Interviewer: The target is a type II toxin-antitoxin system RelE/ParE family toxin from Gordonibacter urolithinfaciens.

Target sequence: MPKVIISEEFVEATAEVYSERVFNDLYRLVEMLEALPELGSTELPYAIKKRFGKDCRKIVIAPFDILYRYDKVEDTVYVAALIHQRRVH

Starting minibinder: MKLKELLELLRKLRRQLKAYARIRNTAFIEMFIGLSELLIREIEKAKKNGEELSPKAREKIERYLKRASKKINDPEFREIIAKIEEVLKQ

Designer: Every structure and outcome here is computed, with nothing measured in a lab.

Interviewer: Would R67H with A82K give me a better binder?

Designer: No, a far worse one is predicted. The binder's R67, in helix 3, forms a salt bridge with target E20, hydrogen-bonds to the V17 backbone and lies against F23. The variant cannot be placed reliably on the target. Since A82, in helix 4, has no lasting contact, I suspect the lost arginine, though the swaps come together.

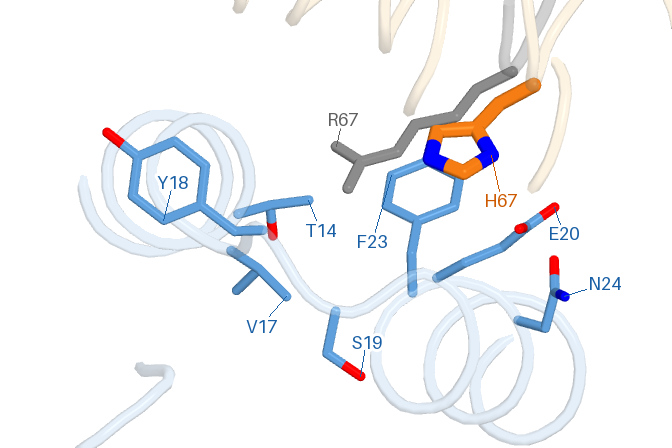
R67H near target V17, E20 and F23, with the old side chain gray, the new one orange and target residues blue. These views use one predicted model apiece and draw its polar contacts as dashes; a bond that most other predictions lack is treated as absent in the text.

Interviewer: After M31W, does binding go down?

Designer: No, it goes up in the prediction. The methionine, in binder helix 2, touches target I6 and F23. Tryptophan keeps both, reaches F10, L26, Y27 and V30, and hydrogen-bonds to T14. Its broad ring probably fills a hydrophobic pocket that methionine leaves partly empty. This design becomes the reference, the one to beat.

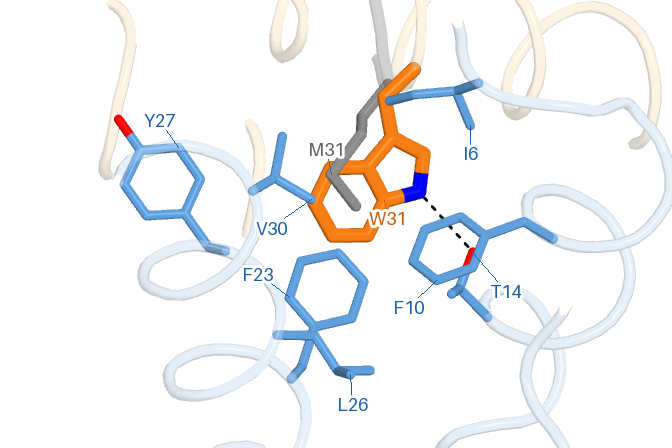
M31W among target I6, F10, T14, F23, L26, Y27 and V30.

Interviewer: I'm thinking about K66D with R67F. Worth it?

Designer: Probably not; binding is predicted to fall sharply. Phenylalanine rests against target F23, N24 and Y27 but gives up arginine's bonds to V17 and E20. Aspartate replaces a lysine that grazes E20, putting two negative charges together. Either swap could hurt, despite a new salt bridge from binder K70 to E20.

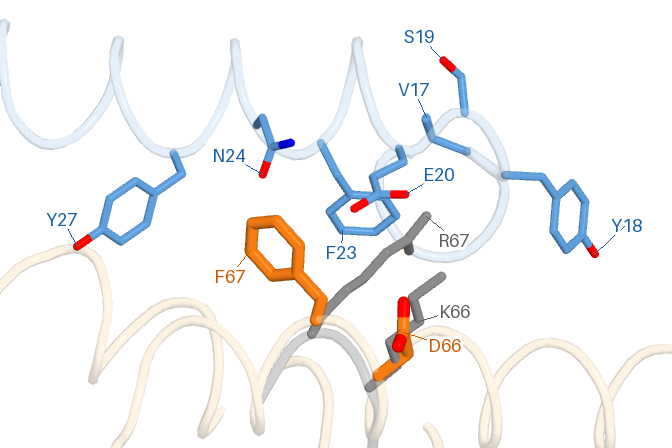
K66D and R67F near target V17, E20, F23, N24 and Y27.

Interviewer: Does the K70E variant bind less or more avidly than the reference?

Designer: About equally, as modelled. The helix 3 lysine only brushes target E20. Glutamate brings a like charge close, apparently tolerable at this edge of the interface. We keep K70.

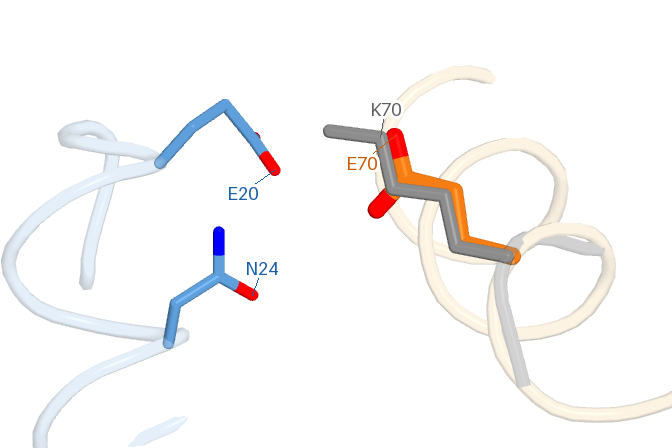
K70E near target E20 and N24.

Interviewer: What consequence does R67S have?

Designer: Predicted binding becomes much weaker. Serine still touches target F23 but loses the bonds to V17 and E20. Binder K66 picks up E20, while R41 loses its salt bridge to target E8 and R63 its hydrogen bond to A15. This lone swap suggests that a nearby positive charge cannot replace arginine's reach and bonding.

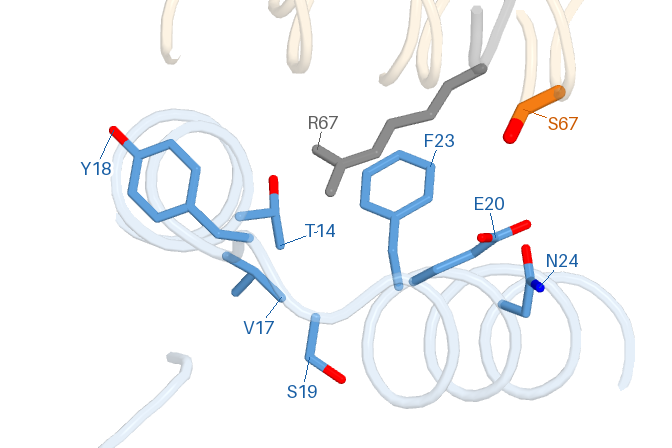
R67S near target V17, E20 and F23.

Interviewer: Would ordering F28N with K71H get me a better binder?

Designer: Yes, by the prediction. Both old residues lean on target Y27, and both new ones still do. N28, in helix 2, adds a hydrogen bond to the Y27 backbone and touches V30; H71, in helix 3, hydrogen-bonds to N24. Binder F32 now reaches Y27 too, and L35 reaches F23. Polar groups may suit this rim of the pocket, but I cannot divide the credit. Both swaps join W31 in the new reference.

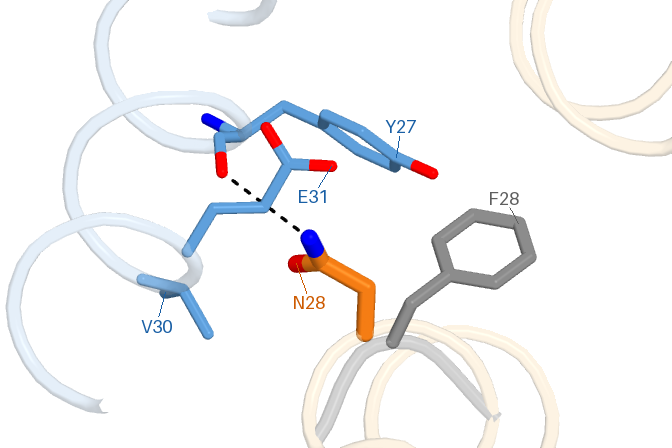
F28N near target Y27, V30 and E31.

Interviewer: With N28V and W31L, does binding drop?

Designer: Yes, steeply in the model. Valine touches target Y27 and E31, but its side chain cannot hydrogen-bond. Leucine retains only F10 and F23 from tryptophan's pocket and loses the bond to T14. An underfilled pocket would fit the earlier methionine result, though valine may contribute.

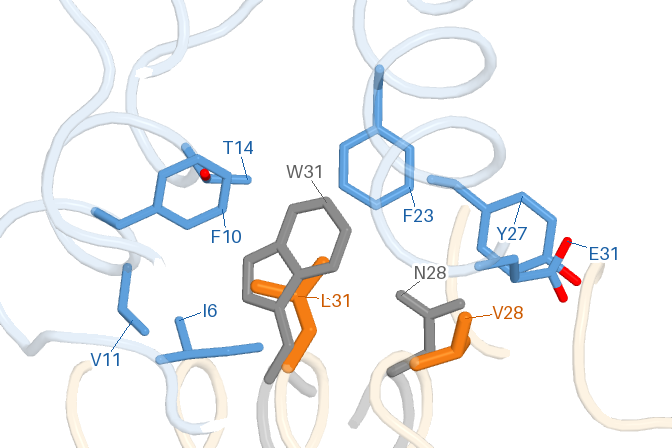
N28V and W31L near target I6, F10, T14, F23, Y27 and E31.

Interviewer: Is L38S with E59G worth trying?

Designer: Not for binding; no change is expected. In helix 2, leucine's contact with target E12 becomes a serine hydrogen bond. Binder R41 gains a salt bridge to E12, while H71 loses its bond to N24. Position 59, in helix 3, stays clear of the target either way.

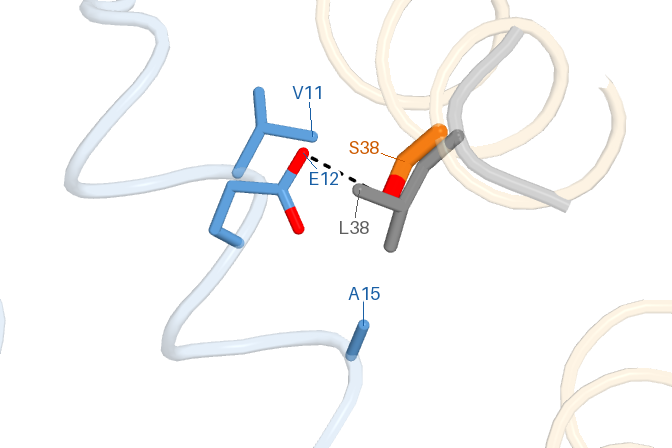
L38S near target V11, E12 and A15.

Interviewer: Does L38S with K89N bind less or more avidly?

Designer: Equally, the model says. Binder S38 and R41 again engage target E12, and H71 again lets go of N24. Neither residue at 89, in helix 4, makes a lasting contact.

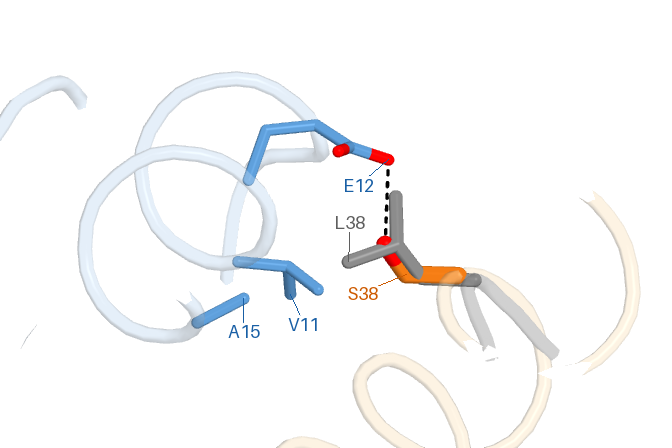
L38S beside target V11, E12 and A15.

Interviewer: What do F32K and R63T do to binding?

Designer: It is predicted to become far weaker. Binder F32 lies against target F23 and Y27, whereas lysine just skims Y27. R63 hydrogen-bonds to the backbone of A15 and V17 and rests on Y18, all of which threonine loses. A charge beside the aromatic patch and a short side chain facing the loop are both plausible causes.

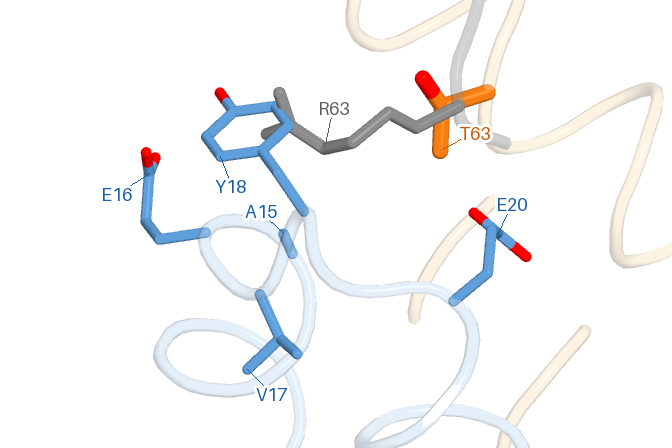
R63T near target A15, V17, Y18 and E20.

Interviewer: Would T26S give me a better binder?

Designer: No, an equivalent one is predicted. This binder loop position only grazes target E34 with either residue, so threonine's extra methyl group seems unimportant.

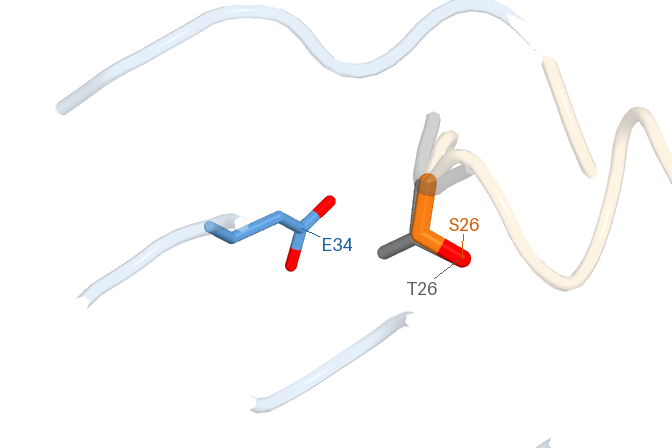
T26S near target E34.

Interviewer: After L38S alone, does binding go down?

Designer: No, it stays level in the model. Serine hydrogen-bonds to target E12 and binder R41 pairs with it, while K66 and H71 lose contact with E20 and N24 respectively. Gains and losses may cancel. We stay with leucine.

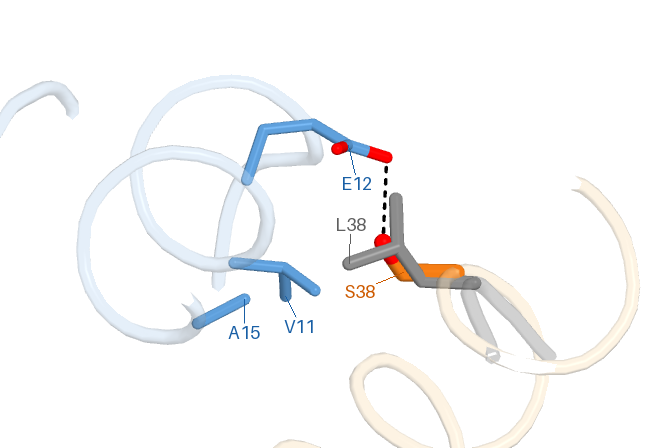
L38S with target V11, E12 and A15.

Interviewer: How about K66R? Worth it?

Designer: Not for binding, which is expected to hold steady. Lysine's contact with target E20 becomes a salt bridge, while binder H71 loses its bond to N24. With R67 already paired to E20, another partner may add little.

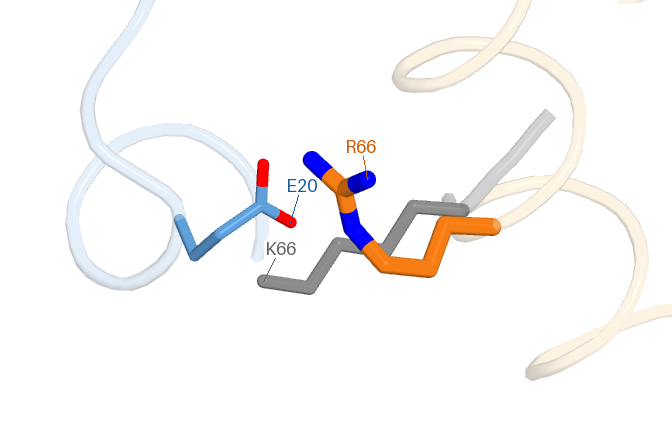
K66R near target E20.

Interviewer: Is K60H less or more avid than the reference?

Designer: About equally avid, as computed. The helix 3 lysine forms a salt bridge with target E16; histidine merely brushes A15 and E16. That bridge seems dispensable, as solvent-exposed ones often are.

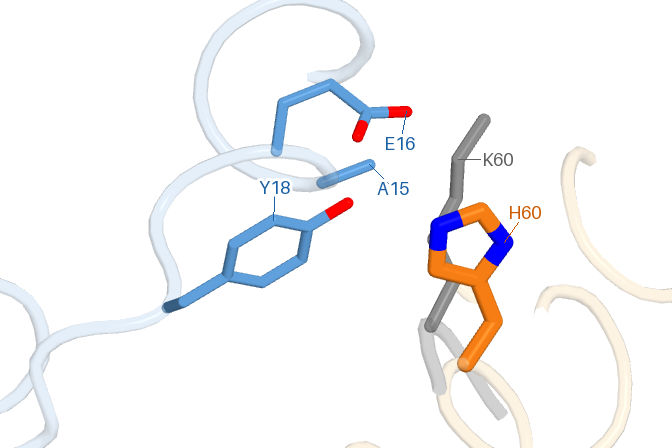
K60H near target A15, E16 and Y18.

Interviewer: What follows from A27G with K60A?

Designer: Predicted binding is essentially unchanged. Glycine, in helix 2, loses alanine's contacts with target V4 and I6 but keeps the backbone hydrogen bond to E34. A60 drops the E16 salt bridge, which again looks optional.

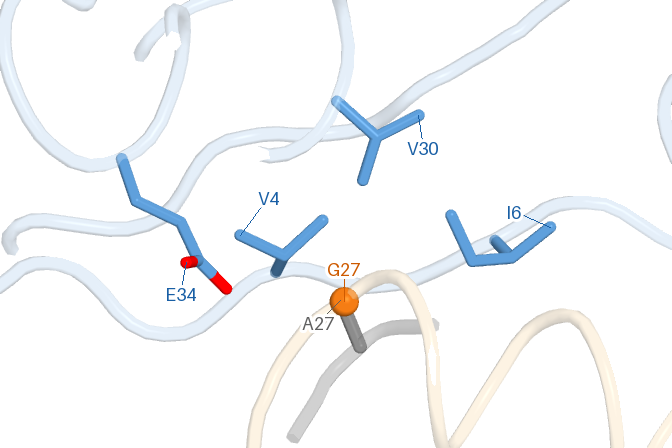
A27G near target V4, I6, V30 and E34.

Interviewer: Would ordering R67L improve on what I have?

Designer: No, a worse binder is predicted. Leucine keeps the contact with target F23 but cannot bond to V17 or E20. As with serine and phenylalanine, touching F23 appears insufficient without arginine's polar tip.

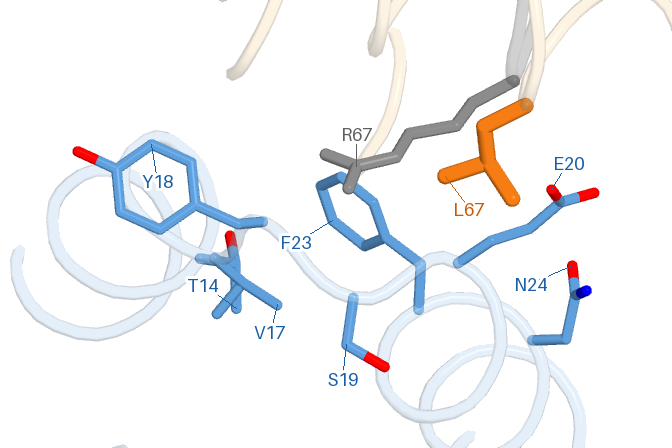
R67L near target V17, E20 and F23.

Interviewer: Does binding fall after E30A?

Designer: No, it is predicted to stay level. Binder position 30 sits in helix 2 beside W31, but neither glutamate nor alanine engages the target.

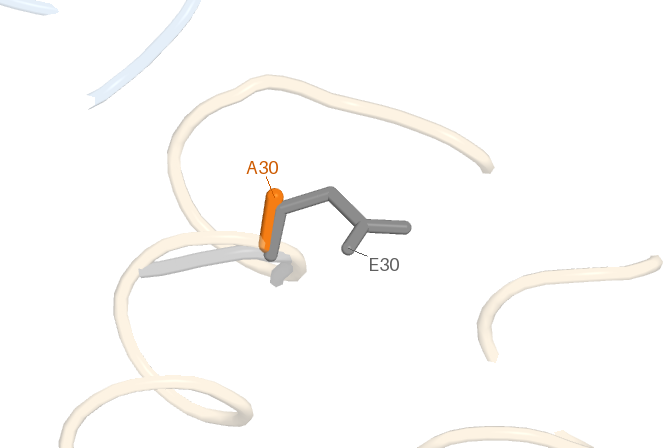
E30A, with no target residue close enough to draw.

Interviewer: I'm considering A27G with R63Q. Worth it?

Designer: Not for binding; no change is expected. G27 again keeps its backbone bond to target E34. Glutamine trades arginine's hydrogen bonds to A15 and V17 for one to the Y18 backbone. So arginine looks replaceable at 63, perhaps provided the side chain still reaches the target's loop.

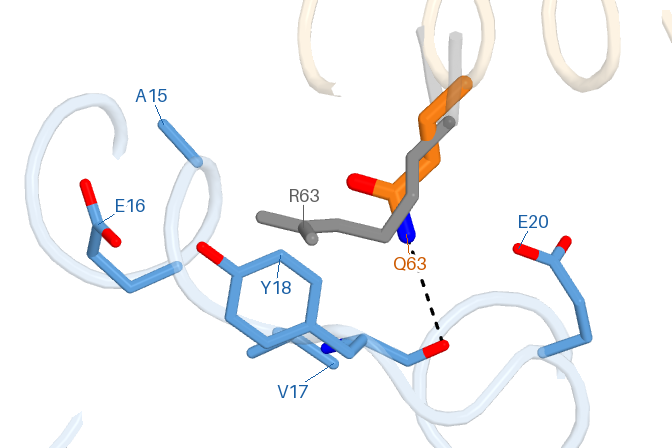
R63Q near target A15, V17 and Y18.

Interviewer: Which design comes out best overall?

Designer: The reference carrying F28N, M31W and K71H. It is predicted to bind far better than the start, with a confidently modelled interface.

Its sequence: MKLKELLELLRKLRRQLKAYARIRNTANIEWFIGLSELLIREIEKAKKNGEELSPKAREKIERYLKRASKHINDPEFREIIAKIEEVLKQ

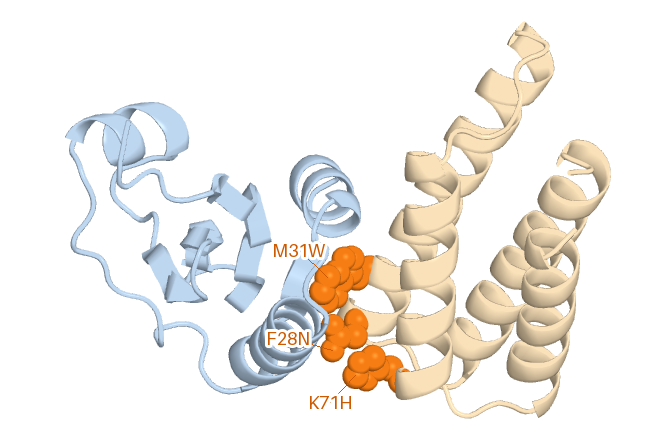
The final complex, target pale blue and binder pale orange, with side chains that differ from the start as orange spheres.

Interviewer: What does this target want from a binder?

Designer: The predictions favor two anchors. One is tryptophan at binder position 31, filling the hydrophobic pocket around target F10, F23 and Y27 and bonding to T14, with hydrophobic F32 and L35 alongside. The other is arginine at 67, linking the target's V17 backbone to E20.

Around them, the predictions favor N28 and H71 as a pair, hydrogen-bonding to target Y27 and N24, and probably a long polar side chain at 63. Binder positions 26, 27, 30, 38, 60 and 70 tolerate the swaps tried, and an extra salt bridge from 66 brings no predicted gain. Avoid replacing R67, shrinking W31, or combining a charge at 32 with a short side chain at 63.